Fitting an antibody to a charged surface of glucosyl-3-phosphoglycerate synthase

How does a binder grip a surface that is already comfortable in water? That was the problem posed by this site on glucosyl-3-phosphoglycerate synthase from Clostridia, where acidic, basic and nonpolar side chains lie close together across helices and loops. All the structures and binding effects described here were predicted, and none were measured.

The target had this sequence: MRVTAIIPAYNEENRIENVIIPALETEVLSNIIVIDDGSEDLTSEVASKFNIELIKLPKNVGKADAIKQGIQHCGNTSDIIVFLDGDLMGLTSHHLHQLISPVLQNEFDMTIGVFKSGRHTTDLAQMIAPNLSGQRAMKSYIAHEILDLEVSGYGIEVAISKLIKKKNLRTAHVFWENVSHVTKEEKVGISKGSIWRMKMYKDIVKHWLH

The starting binder was this antibody Fv: VH: QVQLQESGPGLVKPSETLSLTCTVSGFTDDDFSAHWVRQAPGKGLEWLGVIDDEGNSFYNTPFTSRLTISVDTSKNQFSLKLSSVTAADTAVYYCARLEIGEEIHWGQGTLVTVSS VL: EIVLTQSPDFQSVTPKEKVTITCRASQSIGTGLHWYQQKPDQSPKLLIKHAFILESGIPSRFSGSGSGTDFTLTINSLEAEDAATYYCQQKLNYPRTFGQGTKLEIK

A model of the two together, with the target as the first chain:
Amino acid sequence: MRVTAIIPAYNEENRIENVIIPALETEVLSNIIVIDDGSEDLTSEVASKFNIELIKLPKNVGKADAIKQGIQHCGNTSDIIVFLDGDLMGLTSHHLHQLISPVLQNEFDMTIGVFKSGRHTTDLAQMIAPNLSGQRAMKSYIAHEILDLEVSGYGIEVAISKLIKKKNLRTAHVFWENVSHVTKEEKVGISKGSIWRMKMYKDIVKHWLH
Amino acid sequence: QVQLQESGPGLVKPSETLSLTCTVSGFTDDDFSAHWVRQAPGKGLEWLGVIDDEGNSFYNTPFTSRLTISVDTSKNQFSLKLSSVTAADTAVYYCARLEIGEEIHWGQGTLVTVSS
Amino acid sequence: EIVLTQSPDFQSVTPKEKVTITCRASQSIGTGLHWYQQKPDQSPKLLIKHAFILESGIPSRFSGSGSGTDFTLTINSLEAEDAATYYCQQKLNYPRTFGQGTKLEIK
Repeated sequence: MRVTAIIPAYNEENRIENVIIPALETEVLSNIIVIDDGSEDLTSEVASKFNIELIKLPKNVGKADAIKQGIQHCGNTSDIIVFLDGDLMGLTSHHLHQLISPVLQNEFDMTIGVFKSGRHTTDLAQMIAPNLSGQRAMKSYIAHEILDLEVSGYGIEVAISKLIKKKNLRTAHVFWENVSHVTKEEKVGISKGSIWRMKMYKDIVKHWLH
Repeated sequence: QVQLQESGPGLVKPSETLSLTCTVSGFTDDDFSAHWVRQAPGKGLEWLGVIDDEGNSFYNTPFTSRLTISVDTSKNQFSLKLSSVTAADTAVYYCARLEIGEEIHWGQGTLVTVSS
Repeated sequence: EIVLTQSPDFQSVTPKEKVTITCRASQSIGTGLHWYQQKPDQSPKLLIKHAFILESGIPSRFSGSGSGTDFTLTINSLEAEDAATYYCQQKLNYPRTFGQGTKLEIK
């Protein structure tokens, strides 16, 4: 069984190695592909120092299109595809084994990594809408169905949710302790982070009501 | 079962507008892409363009000035208009529809002849 | 735009033989290539998507391979009903494009 991780990144020069290093320490991963989505910073330079496969896109095309490029690059060389965001903090090889093993053992068709730190407000978004997580392992044929996205502006997570329902996929949530994205507060400061958090809650409530 | 049926005039005069409608039934998802493809007699397949359920479209380069594809979700239809036709536009016209996670579905095709 | 060139244009074949059709793209398209079958007076029928994935309901004698610029459709033991014209289509970029077609006839 061959397992490939696809890591889209845009302007993650300070964070990408927090994902690459645990991925390289994960023995079941046979390949690691970083898709640099047209970064303006040193993301590609940092990634290139590691024994991974780097694809640098000439311009930013967005997460969904970057992931599609990674899937097409894999071709038929992988049995399981793993999606990981490039800005995860606290990721370990243990978390990746938790995510991959149920698919590798054919217990599930797809697993979804859900952050378990429910005392923080940003964790409420994942607890309410876990299907919006970008951390997933799945059988390769499921990943290839994502390539059928056309001009429609589906988010990749919405597309995956439709696939789960249409294909009656066996899915499981894997709860990751001590993992998070770099919060907007850490990127932009506390006052800007508070505004971002309020906007995030507004968007979540708006999505659920429609 | 998703079914597609092309309809429209089989004969169009040169310089006029070719107009076709594809009617869709049996679908399970209101998020889709809809395509038009044509085939001149004895020739290969030629992709004309695509439109999604929200009206976003892309047209093949030779047709960008003459082609309009539109969608009417209230009638479960999408349509093609090709202006300023010539004999070179004589072809069988196919509509096709794709939802994520589903097979692509094709209409039976309709012959449109451009002749005076 | 991405040009697809098929080979051969035409092939006369005997039942039970292995048939190979190729498609070459003018630039790399990863695995963004589909194979269609079209019989006379019928609409195209998708056989293989994404270079190697067999569509539901298609006989296992059909297979696809390749990535980048060079792709192959294989029919391992030709049946009489496989007489048709075969097209490759790229689905990486707009505009979508088709190869010129390969016609298979039974001897």

Residues are numbered sequentially along each chain, and the binder's are marked heavy or light.

The first design combined heavy H35W and D52S with light K91L and Y94A, and its predicted effect on binding was detrimental. At the start, heavy His35 and Asp52 had rested against target Glu150 and Val151, respectively. Light Lys91 had formed salt bridges with target Asp148 and Glu150, while light Tyr94 had hydrogen-bonded to Glu150 and the Val151 backbone. The variant could not be placed reliably. Depriving the acids of their partners was a plausible cost, but no single substitution could be blamed.

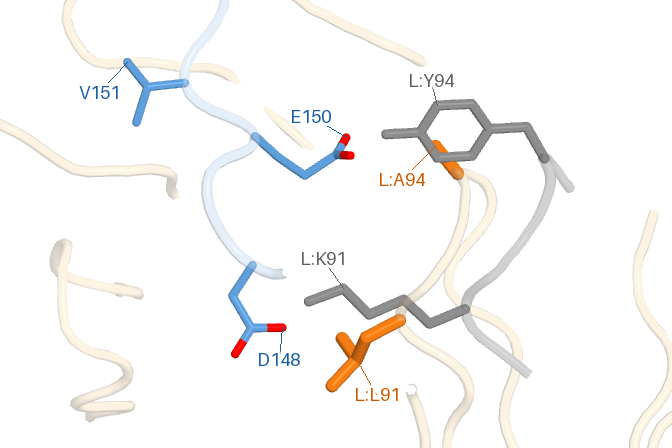
Light K91L and Y94A are shown near target Asp148, Glu150 and Val151, with old side chains gray, new ones orange and target residues blue. In every panel, a dashed line is a polar contact in that particular model; the description keeps to bonds found in a majority of the models.

Heavy I100L, also made from the start, was expected to weaken binding. The isoleucine had nestled against target Ala159 and Leu163, with a backbone hydrogen bond to Lys166. Leucine is just as large and nonpolar but branches farther from the backbone. With no dependable structure for the variant, the contacts did not explain why it fared worse in this background.

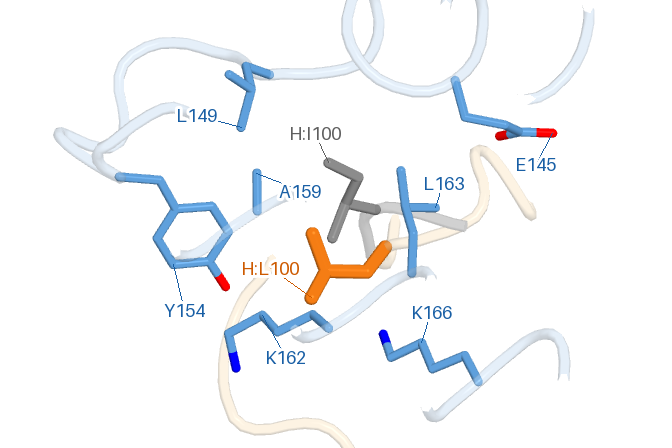
Heavy I100L is laid onto the earlier design's pose, near target Ala159, Leu163 and Lys166.

From what the model said, heavy I100D likely diminished binding. Its placement was also uncertain, but a carboxylate facing target Ala159 and Leu163 would presumably shed water and get little in return.

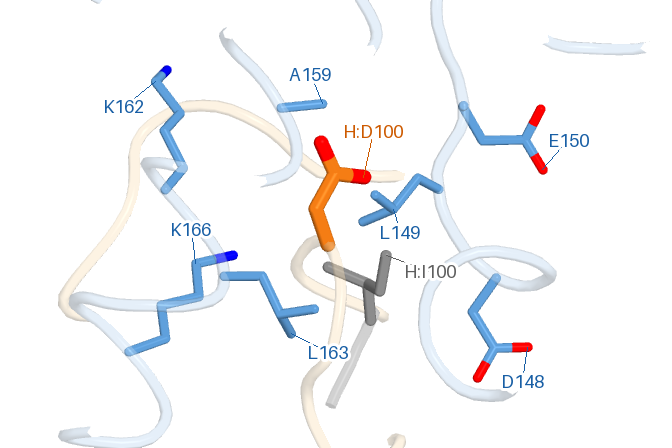
Heavy I100D is shown among target Leu149, Ala159, Lys162 and Leu163.

Heavy L98E with light R96N was assessed next, and the computed verdict was detrimental. Heavy Leu98 had lain against target Asp148, and light Arg96 had paired with target Glu150. No clear binding geometry emerged. One reading was that adding a negative charge and removing a positive one suited these two acids poorly, though the effects were not separated.

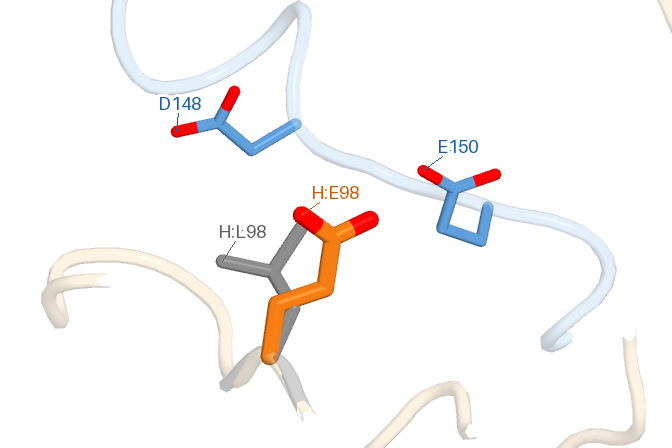
Heavy L98E is overlaid on the earlier pose beside target Asp148 and Glu150.

Heavy D29S with light G30E was expected to bind less well than the start, which remained the running best. Heavy Asp29 had bridged target Lys162 and Lys166, whereas light Gly30 had only grazed target Gln72. Serine cannot form those salt bridges, which may have mattered, but the modelled complex was too uncertain to confirm it, and the glutamate could also have contributed.

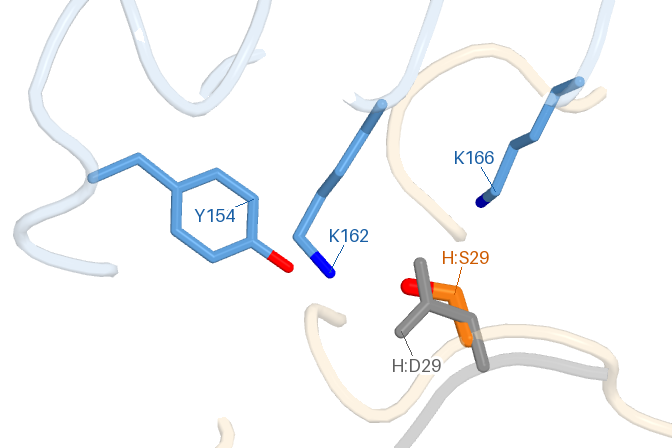
Heavy D29S is superimposed on the earlier pose near target Tyr154, Lys162 and Lys166.

According to the model, light I53M likely enhanced binding, and it became the running best. Both side chains leaned on target His144, so no new partner accounted for the gain. Perhaps the longer, more flexible methionine, with its polarizable sulfur, fitted the ring more closely.

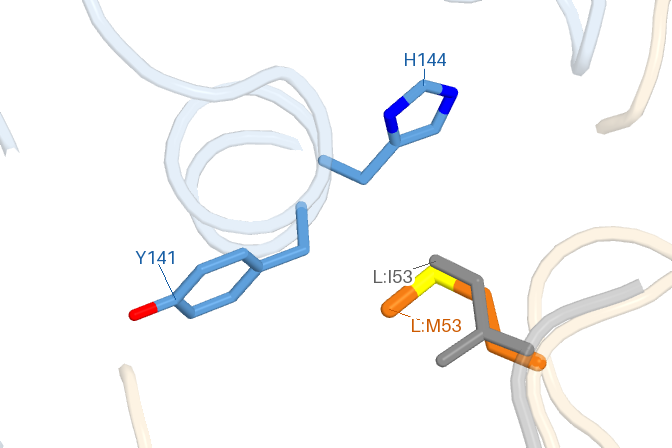
Light I53M is shown beside target Tyr141 and His144.

Light G30L was then added, and the predicted verdict was beneficial, so it was kept. Where glycine had scarcely reached target Gln72, leucine packed against it. Elsewhere, heavy Glu54 lost a salt bridge to target Lys206, heavy Gly101 a backbone hydrogen bond to target Lys167, and light Thr31 its contact with target Gly75. The new packing apparently outweighed these losses. Even a polar glutamine has methylene groups for a nonpolar neighbor to cover.

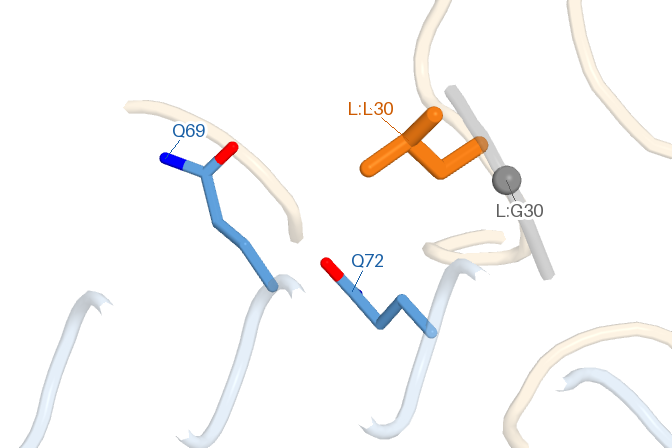
Light G30L is shown with target Gln69 and Gln72.

Heavy D31T with light K49E was expected to weaken binding greatly. Heavy Asp31 had packed against target Tyr154 and Lys162 and formed a salt bridge with the lysine, while threonine offered only a hydrogen bond to it. Light Lys49 had bridged target Glu145 and Asp148, and glutamate instead put a negative charge near Asp148. Turning attraction into repulsion was probably costly, although either substitution could have contributed.

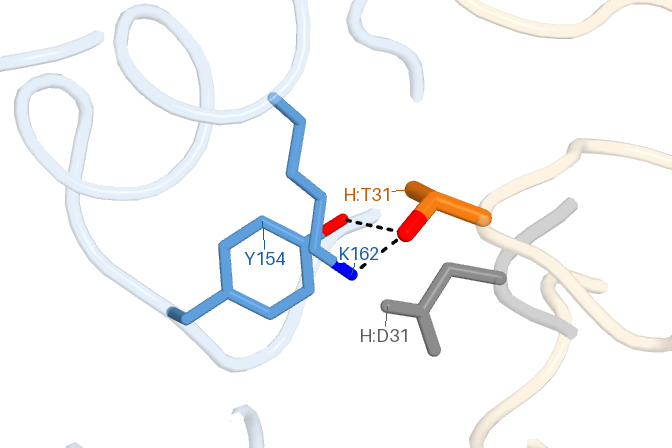
Heavy D31T is shown next to target Tyr154 and Lys162.

By the model's account, heavy F58V with light R96H likely strengthened binding, and both were carried forward. Heavy position 58 had no consistent target contact before or after. At light position 96, the salt bridge to target Glu150 dwindled to a glancing contact, but heavy Ser33 and His35 gained hydrogen bonds to that acid, and heavy Asp31 gained one to target His207. Meanwhile, light His50 lost its hydrogen bond to the target's His144 backbone, and light Tyr94 lost those to target Glu150 and Val151. Glu150 had thus changed partners, but these exchanges did not clearly explain the gain or show which substitution caused it.

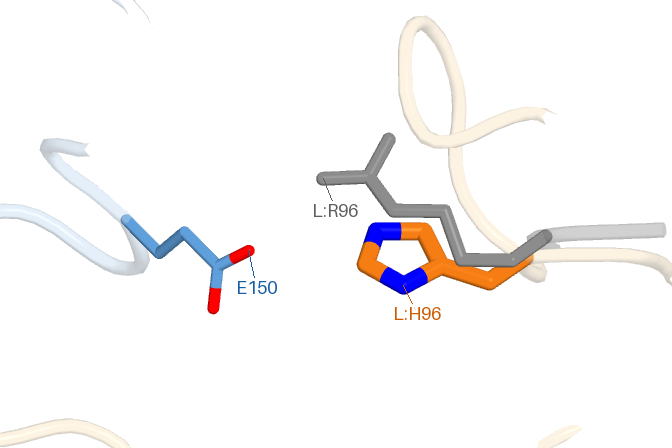
Light R96H is shown with target Glu150.

For heavy D29E, the computed verdict was strongly detrimental. Aspartate had paired with both target Lys162 and Lys166, whereas glutamate held only Lys166. Heavy Asp31 also lost its bond to target His207, and heavy Ile100 its packing against target Lys162. Since the charge was unchanged, one extra methylene seemed enough to upset the local geometry.

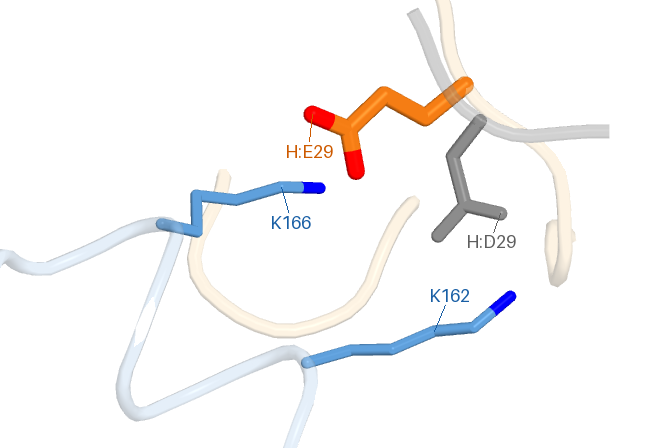
Heavy D29E is shown near target Lys162 and Lys166.

Heavy D52I was expected to weaken binding sharply. The aspartate had sat against target Val151, and although isoleucine might seem a natural partner for valine, it made no lasting target contact. Heavy Asp29 and Asp31 also lost packing around target Tyr154, Lys162 and Lys166. New contacts elsewhere, including a salt bridge from heavy Glu102 to target Lys166, did not make up the difference. The bulkier side chain may have shifted how the loops sat.

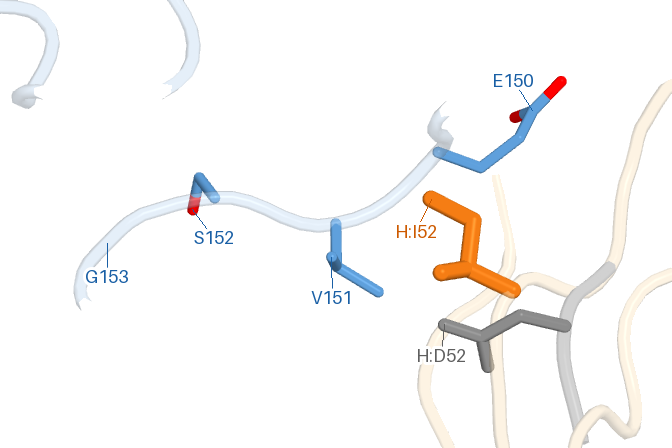
Heavy D52I is shown alongside target Glu150, Val151, Ser152 and Gly153.

From what the model said, heavy D31F, E54L and I100L together with light L92Y likely enhanced binding, and this became the running best. Heavy Phe31 gave up the aspartate's salt bridge and hydrogen bond but spread across target Tyr154, Val158, Ala159 and Lys162. Heavy Asp30 picked up a salt bridge to that lysine, while heavy Asp29 let go of target Lys166.

Two marginal positions also engaged, as heavy Leu54 settled against target Gly153 and Tyr154, and light Tyr92 both packed against and hydrogen-bonded to target Gln69. Heavy Leu100 kept the isoleucine's contacts and, having been unfavorable alone, may simply have been tolerated here. Broader nonpolar coverage was a plausible reason for the gain, but the result belonged to the group.

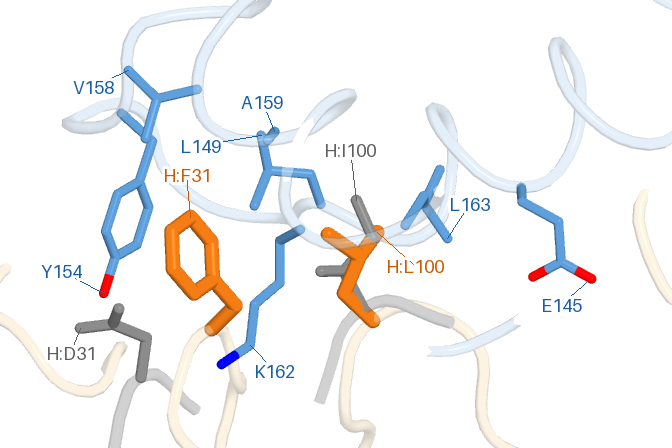
Heavy I100L and D31F are shown among target Leu149, Tyr154, Val158, Ala159, Lys162 and Leu163.

Heavy D29W, F31Y, S33Y and H35R were assessed together, and the prediction was strongly detrimental. Heavy Tyr33 reached beyond the serine's partner, target Glu150, to Leu149 and Val151, and heavy Arg35 replaced a hydrogen bond to that acid with a salt bridge. However, heavy Trp29 had nothing in place of the bridge to target Lys162, heavy Tyr31 missed target Val158, and heavy Leu100 lost its backbone hydrogen bond to target Lys166. Four larger side chains may have gained contacts at the expense of overall fit.

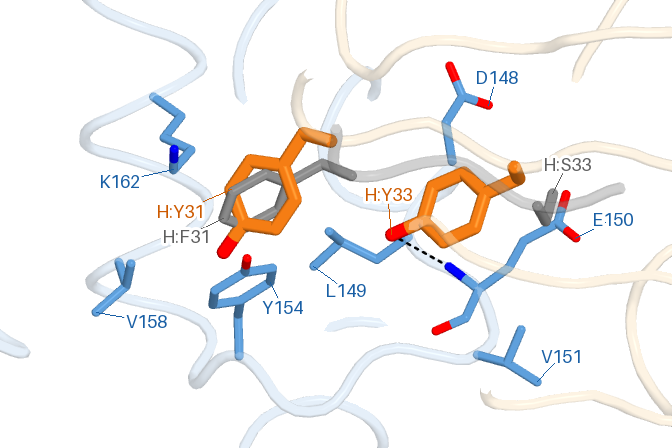
Heavy F31Y and S33Y are shown near target Leu149, Glu150, Val151, Tyr154 and Val158.

Heavy F31D was expected to weaken binding. Aspartate recovered its salt bridge to target Lys162 but surrendered the ring's contacts with Tyr154, Val158 and Ala159. Heavy Asp29 regained its bridge to target Lys166, while heavy Asp30 lost its own to Lys162. This reversal isolated heavy position 31 and suggested that, in this background, aromatic packing was worth more there than a charge pair.

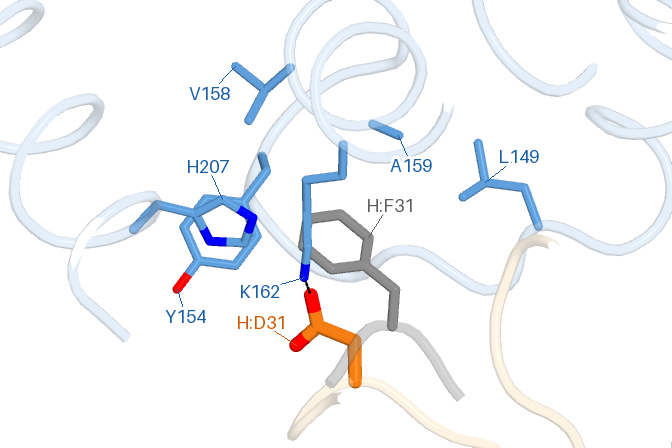
Heavy F31D is shown with target Tyr154, Val158, Ala159 and Lys162.

The best design overall carried heavy D31F, E54L, F58V and I100L with light G30L, I53M, L92Y and R96H. It was predicted to bind far better than the start, and its interface was modelled with confidence.

Its sequence was: VH: QVQLQESGPGLVKPSETLSLTCTVSGFTDDFFSAHWVRQAPGKGLEWLGVIDDLGNSVYNTPFTSRLTISVDTSKNQFSLKLSSVTAADTAVYYCARLELGEEIHWGQGTLVTVSS VL: EIVLTQSPDFQSVTPKEKVTITCRASQSILTGLHWYQQKPDQSPKLLIKHAFMLESGIPSRFSGSGSGTDFTLTINSLEAEDAATYYCQQKYNYPHTFGQGTKLEIK

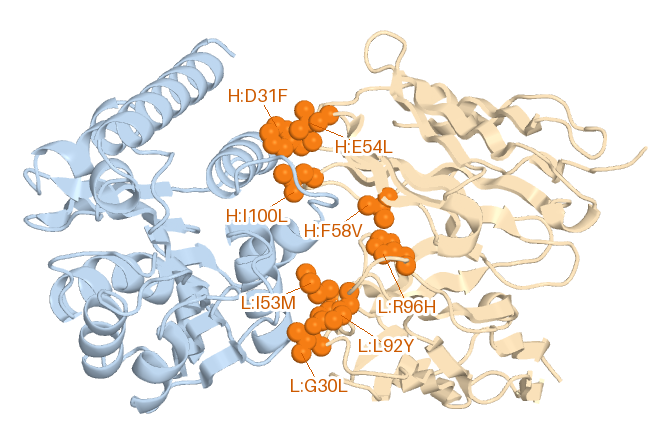
The whole final complex is shown with the target pale blue, the binder pale orange and the side chains that differ from the start as orange spheres.

So what did this target want? On its nonpolar patch, the predictions favored phenylalanine at heavy 31 over target Tyr154, Val158 and Ala159, with an aliphatic side chain at heavy 100 against target Leu149 and Leu163. They also favored methionine at light 53 on target His144 and leucine at light 30 on target Gln72. Heavy Leu54 and light Tyr92 extended the contact, though neither was tested alone.

Around the charges, the favored design kept lysines at light 49 and 91 facing target Glu145, Asp148 and Glu150, with heavy Ser33 and His35 hydrogen-bonding to Glu150. Acids at heavy 29, 30 and 99 met target Lys162 and Lys166. The predictions argued against lengthening heavy Asp29, replacing heavy Asp52 with isoleucine, or putting aspartate at heavy 100. Less directly, because the substitutions came in groups, they also discouraged placing acids beside target Asp148 and crowding the first heavy-chain loop with several large side chains at once.